# Fitting a helical minibinder to ribosomal protein uS7c

The site on small ribosomal subunit protein uS7c from Tupiella akineta poses a mixed chemical problem. Along a largely helical surface, charged side chains lie beside methionine, alanine and phenylalanine. A binder has to cover the greasy patches while leaving the charges access to water or a partner. All structures and binding effects described here are computed, and none has been measured.

Target sequence: MSRRRRAKKRIICPDSIYDSRLINMLVNRVMKDGKKSLAYKIVYQTMDQIAEKTEQDPIQILEEAVRNTKPLVEVKARRVGGSAYQVPLEVNPERGTVLALQWVLAAARNRSGRSAIAKLTNELIDASKKTGGAIKKRDDVHRMAEANKAFAKFRF

Starting binder sequence: GEEEELEEEILEEMKKLLEFAKELIEELADEEDEDDPYFNKLMKQMKINYKILKKKYKKMMKKKKKKQ

This is the structural model for those sequences.
């Protein structure tokens, strides 16, 4: 009897206010100690601040921030000629979204100030404009992935 | 001949990649983040690939030097 089976993909439902799967994905990453109500409060208050500061649809800002922050490549092990190699490949869209949210939250935490909501608001607005700490992280990852991809040319 | 020109082009491309990778490793060395396993994995892979290619480049340069 197999002790381990392939992990099932998580299905993330749209949230009830914005009808957006991305909101619930962000809530899951913000949540601490199973306190989902608090995570929703933080995320929805962040959306309100984005709308106030940008005078734009906050879901469009969130979507743009994530789109800009997504990595285009990911490293995976592949077998070539009986040998295993670490090869940069295009990132699965769902995994790219997870990485983007992780980098945005980490960059927000590194910002100065006390308010988690203000820090996340400012990072998301910056990411939507292709700047900020999350975008810097993405760019560094892309440069490393580019180098790793280029090495494949000389594996002979 | 054509074989010598191709070998020189390969060596020049290897040299350019080695220089790019070395500069990138040095630039990002202070930015390694213990809390980002994905970043760290890419950095480790790049350092390994750099060492492998550098050894191959030196071997090919030594072989070319003997031909001269």
């Amino acid at each position: 009897m197999s002790r381990r089976r392939r992990a099932k993909k998580r299905i993330i439902c749209p949230d009830s206010i914005y009808d957006s799967r991305l909101i619930n994905m962000l809530v899951n990453r913000v949540m601490k100690d199973g306190k989902k109500s608090l995570a929703y409060k933080i995320v929805y208050q962040t959306m309100d601040q984005i709308a106030e500061k940008t005078e734009q649809d906050p879901i469009q800002i969130l979507e743009e921030a994530v789109r800009n922050t997504k990595p285009l490549v990911e490293v995976k092990a592949r077998r070539v000629g009986g040998s295993a190699y670490q090869v940069p490949l295009e990132v699965n869209p769902e995994r790219g979204t997870v990485l983007a949210l992780q980098w945005v939250l980490a960059a927000a935490r590194n910002r100065s100030g006390r308010s988690a909501i203000a820090k996340l608001t400012n990072e998301l607005i910056d990411a939507s404009k292709k700047t900020g700490g999350a975008i810097k992280k993405r760019d560094d990852v892309h440069r490393m992935a580019e180098a790793n991809k280029a090495f494949a040319k000389f594996r002979f | 001949g054509e074989e010598e020109e191709l070998e020189e082009e390969i060596l020049e491309e290897m040299k350019k990649l080695l220089e790019f990778a070395k500069e990138l490793i040095e630039e990002l060395a202070d930015e390694e983040d213990e809390d980002d396993p994905y970043f760290n994995k890419l950095m480790k892979q790049m350092k390994i690939n750099y060492k492998i290619l550098k050894k191959k480049y030196k071997k090919m340069m030594k072989k070319k030097k003997k031909k001269q």

The 68-residue binder meets the site with two helices and their connecting loop. Each trial mutates the running best, initially this starting design.

## Trial 1: L24Q and L28H

In the binder's first helix, L24 rests against target R143 and M144, and L28 against target D140 and M144. Predicted binding after L24Q and L28H is weaker, so both are dropped.

Q24 now touches target D140 and M144, H28 moves to target K137, and binder E27 loses its salt bridge to target R143. Polar replacements probably cover the methionine less well, though their separate effects are unknown.

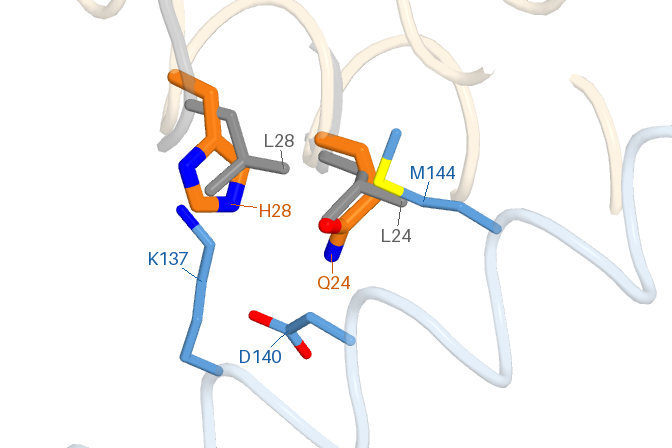
L24Q and L28H near target K137, D140 and M144, with the old binder overlaid on the new pose, old side chains gray, new ones orange and target residues blue. Each close-up shows one of several predicted models, with close polar atoms joined by dashes; some don't hold up in repeat predictions, and the text doesn't count them.

## Trial 2: L17V and L28H

Here L28H accompanies L17V, which shortens a first-helix leucine touching target A150, F151 and F154. With both in place, modelled binding is weaker than for the running best, and neither is kept.

V17 no longer reaches target F154, while H28 hydrogen-bonds to target D140. The shorter reach may matter, but the histidine could also be responsible.

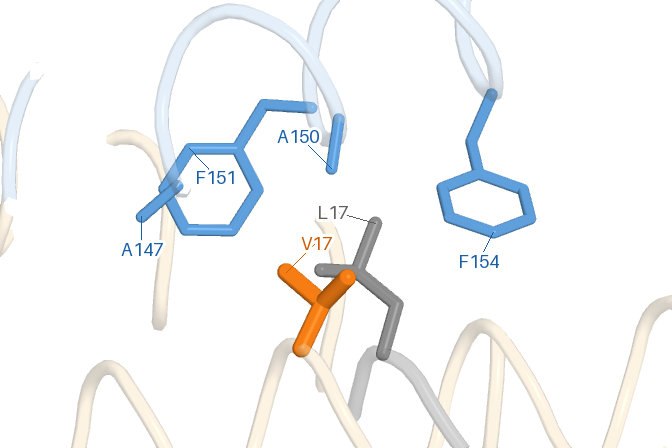
L17V beside target A147, A150, F151 and F154.

## Trial 3: M46Y

M46, in the binder's second helix, lies against target M144, and its backbone hydrogen-bonds to target N148. For the M46Y variant, predicted binding strength shrinks, so methionine stays.

Y46 touches target M144, A147 and F151, but the backbone bonds from binder positions 42 and 46 to target N148 disappear. A rigid ring probably disturbs a fit that flexible methionine allows.

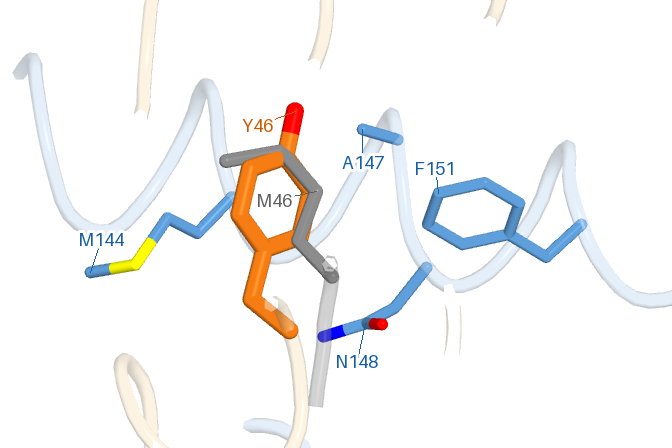
M46Y among target M144, A147, N148 and F151.

## Trial 4: Q45M and K67R

In the second helix, binder Q45 touches target N148 and hydrogen-bonds to the backbone of target Q86, while K67 has no lasting contact. What Q45M and K67R do is boost predicted binding, and both carry forward.

M45 only grazes target N148, and R67 remains unengaged. Elsewhere, binder I10 and M60 gain contact with target F156, so the benefit may come from a small resettling of the interface.

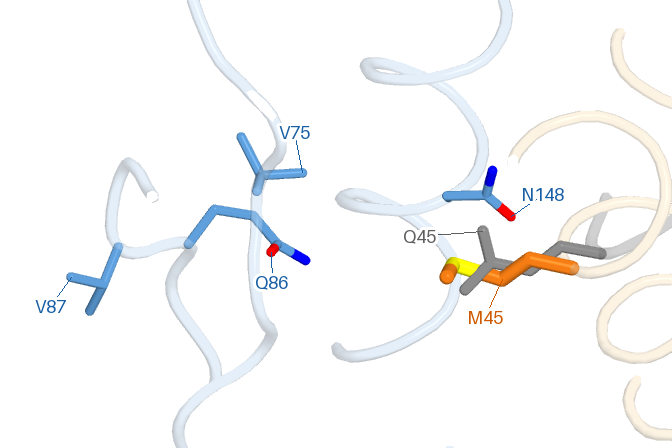
Q45M with target V75, Q86, V87 and N148.

## Trial 5: L28G and M46W

Binder L28 and M46 both touch target M144; L28G removes one side chain and M46W enlarges the other. Judged against the running best, this variant's computed hold is far looser, and it is discarded.

G28 makes no stable contact. W46 touches target M144, N148 and F151 but lacks the backbone hydrogen bond. As with tyrosine, a ring may fit poorly here, and glycine may also destabilize the first helix.

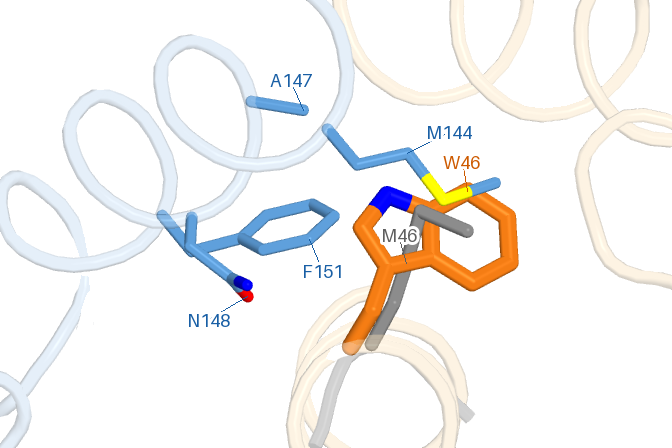
M46W among target M144, A147, N148 and F151.

## Trial 6: E27D and Y38N

Binder E27 pairs with target R143, close to target D140. Y38, early in the binder's second helix, touches target E74, L99, W103 and V141 and hydrogen-bonds to the target backbone at V73. The prediction places E27D with Y38N far below the running best, which stands.

D27 keeps the salt bridge, but N38 merely brushes target V75, and distant binder I10 loses target F154 and F156. Lost nonpolar packing is a plausible cause, although neither mutation is isolated.

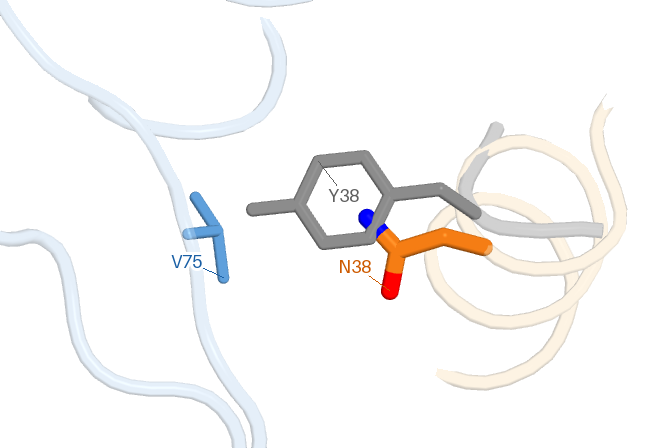
Y38N near target V75, with the old binder overlaid on the new pose.

## Trial 7: Y38V

Y38V replaces the same widely connected tyrosine with a small, branched side chain. Predicted binding after this mutation is slightly stronger, and it joins the running best.

V38 touches only target L99, while binder L42 gains target A145. The tyrosine's hydrogen bond thus appears dispensable, and a compact hydrophobic group may let the helix settle more comfortably.

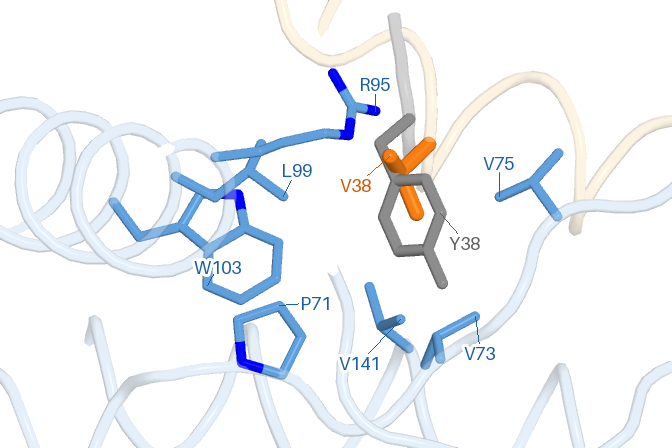
Y38V with target P71, V73, V75, R95, L99, W103 and V141.

## Trial 8: L28Y and N49L

Binder L28 sits against target D140 and M144, while second-helix N49 hydrogen-bonds to target N148 and touches target F151. With L28Y and N49L in place, expected binding is far weaker than for the running best, and both are rejected.

The model cannot place this binder reliably, so its contacts offer no explanation. Tyrosine might crowd the interface, and leucine's side chain cannot hydrogen-bond as asparagine's does.

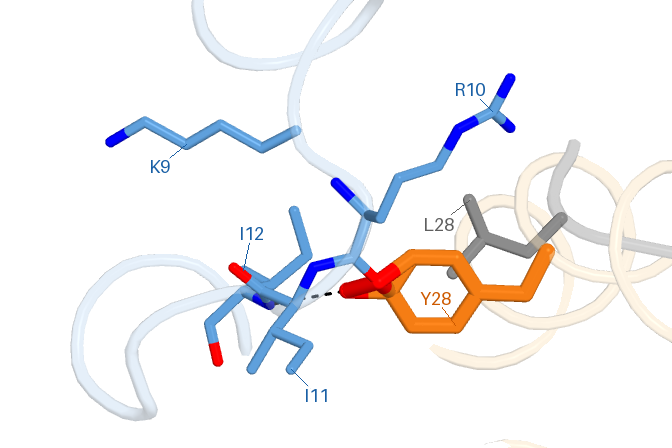
L28Y with target K9, R10, I11 and I12, the old binder overlaid on the new pose.

## Trial 9: F20Y and E31K

On the first helix, binder F20 touches target A147, and E31 pairs with target K136 while lying near the like charge of target D140. For the F20Y and E31K variant, computed binding strength grows slightly, and both are kept.

Y20 still touches target A147. K31 now pairs with target D140 and faces repulsion from target K136. This trade may be mildly favorable, though the tyrosine could equally contribute.

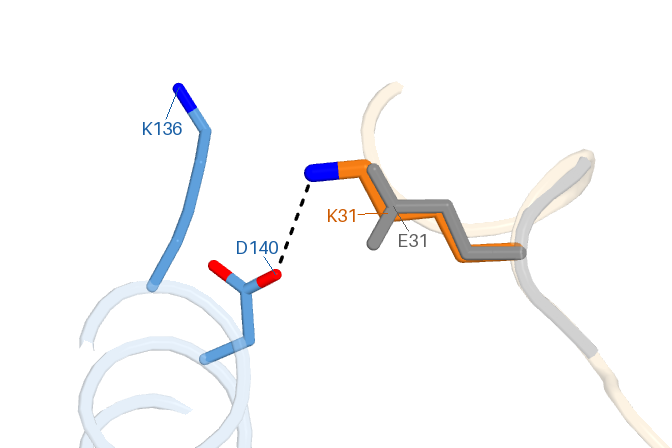
E31K beside target K136 and D140.

## Trial 10: M43F

Binder M43, on the second helix, leans on target M144. What M43F does is nudge predicted binding upward, making this the running best.

F43 keeps the same partner, so the contacts alone do not explain the slight gain. Aromatic rings often interact favorably with methionine sulfur, which may apply here.

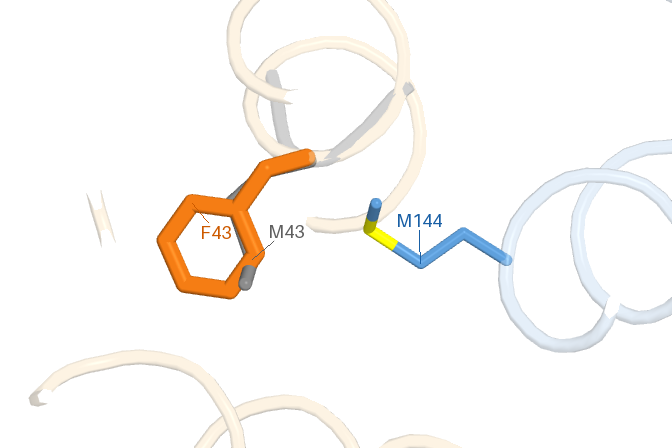
M43F beside target M144.

## Trial 11: L28S and D36N

Binder L28 covers target D140 and M144. In the binder's loop, D36 touches and hydrogen-bonds to target W103 and forms a salt bridge with target K137. Judged against the running best, the modelled hold with L28S and D36N is about equally firm, and neither is adopted.

S28 scarcely reaches target M144. N36 retains target W103 and bonds to the backbone of target K137, which gains a salt bridge from binder D33. Either the leucine is not essential or the loop compensates for its loss.

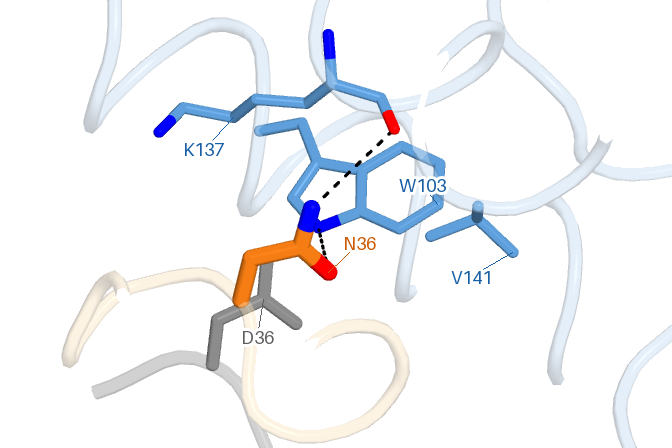
D36N with target W103, K137 and V141.

## Trial 12: M14V

Binder M14, in the first helix, touches target F154. The calculation places M14V roughly level with the running best, so methionine remains.

V14 reaches the same ring, suggesting that a smaller hydrophobic side chain suffices here.

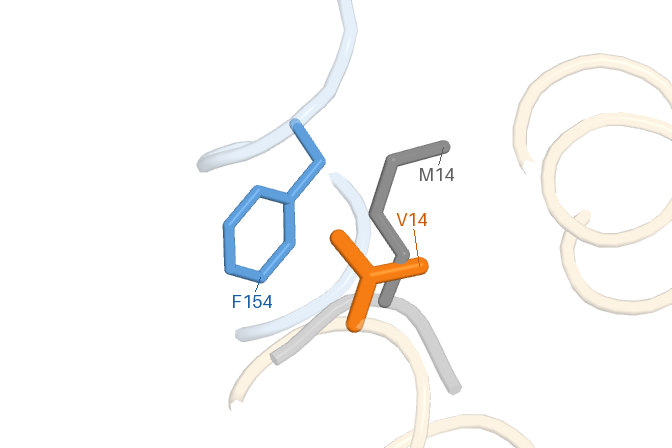
M14V beside target F154.

## Trial 13: E27D and N49W

Binder E27 now pairs with target K136 and R143, while N49 bonds to target N148 and touches target F151. Predicted binding after E27D and N49W is weaker, and the pair is dropped.

D27 loses its salt bridges. W49 spreads over target Y85, F151, A152 and R155 but gives up the hydrogen bond. The added packing apparently fails to repay the lost polar interactions.

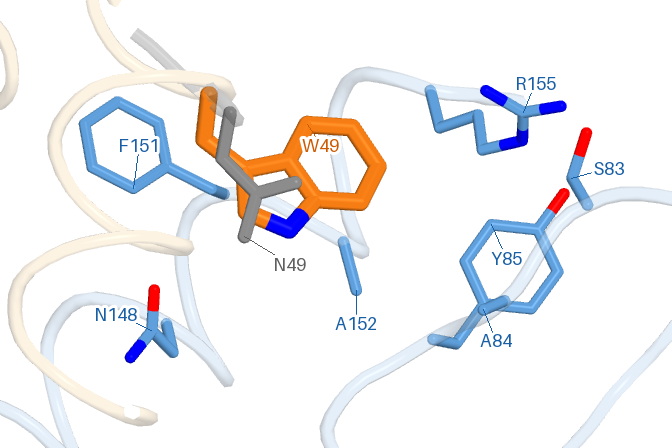
N49W with target S83, A84, Y85, N148, F151, A152 and R155.

## Trial 14: D36Y and V38G

Binder D36 links the loop to target W103 and K137, and V38 touches target L99. With D36Y and V38G in place, computed binding is weaker than for the running best, so neither carries forward.

Y36 lies against target L99, W103 and V141 without aspartate's hydrogen bond or salt bridge, and G38 has no lasting contact. Binder D33 picks up similar polar interactions, so lost valine packing or glycine's flexibility may contribute to the decline.

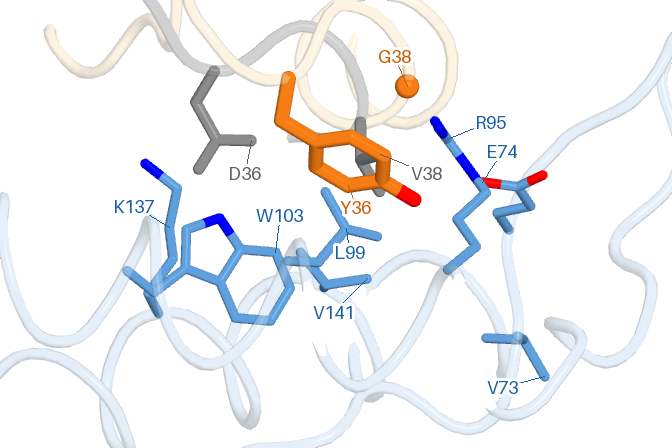
D36Y and V38G with target V73, E74, R95, L99, W103, K137 and V141.

## The resulting design: F20Y, E31K, Y38V, M43F, Q45M and K67R

The overall best emerges from trial 10. It is predicted to bind far better than the start, with a confidently modelled interface.

Final sequence: GEEEELEEEILEEMKKLLEYAKELIEELADKEDEDDPVFNKLFKMMKINYKILKKKYKKMMKKKKKRQ

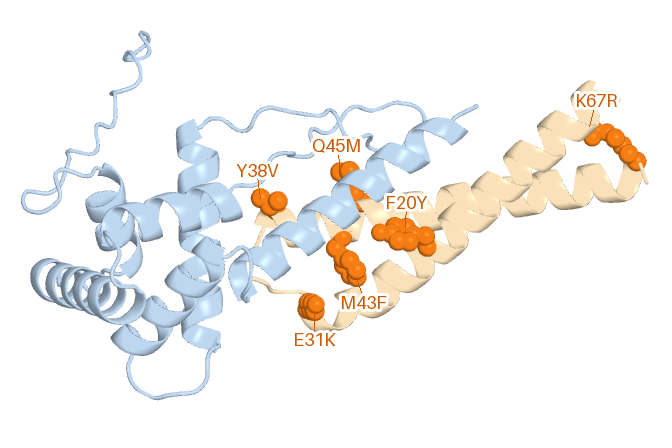
The final complex, with the target pale blue, the binder pale orange and side chains that differ from the start as orange spheres.

## What this target wants

The predictions favor hydrophobic cover over two patches. Binder L24, L28, F39, L42, F43 and M46 surround target M144, while binder I10, M14, L17, A21 and L53 cover the patch formed by target F151, F154 and F156. Single mutations support methionine over tyrosine at binder position 46, slightly favor phenylalanine at 43 and valine at 38, and allow valine at 14. Binder M45 and R67, like Y20 and K31, are supported only as pairs.

The favored designs also keep polar links: binder N49 and the backbone at 42 and 46 to target N148, binder E27 to target R143, and a small hydrogen-bonding residue at binder position 36 to target W103.

The clearest thing to avoid is a large ring at binder position 46. Paired mutations also caution against shortening 17 or 27, making 24 polar, placing rings at 28 or 36, using glycine at 28 or 38, putting asparagine at 38, or making 49 hydrophobic. In these predictions, a side chain that touches more of the target does not necessarily bind it better.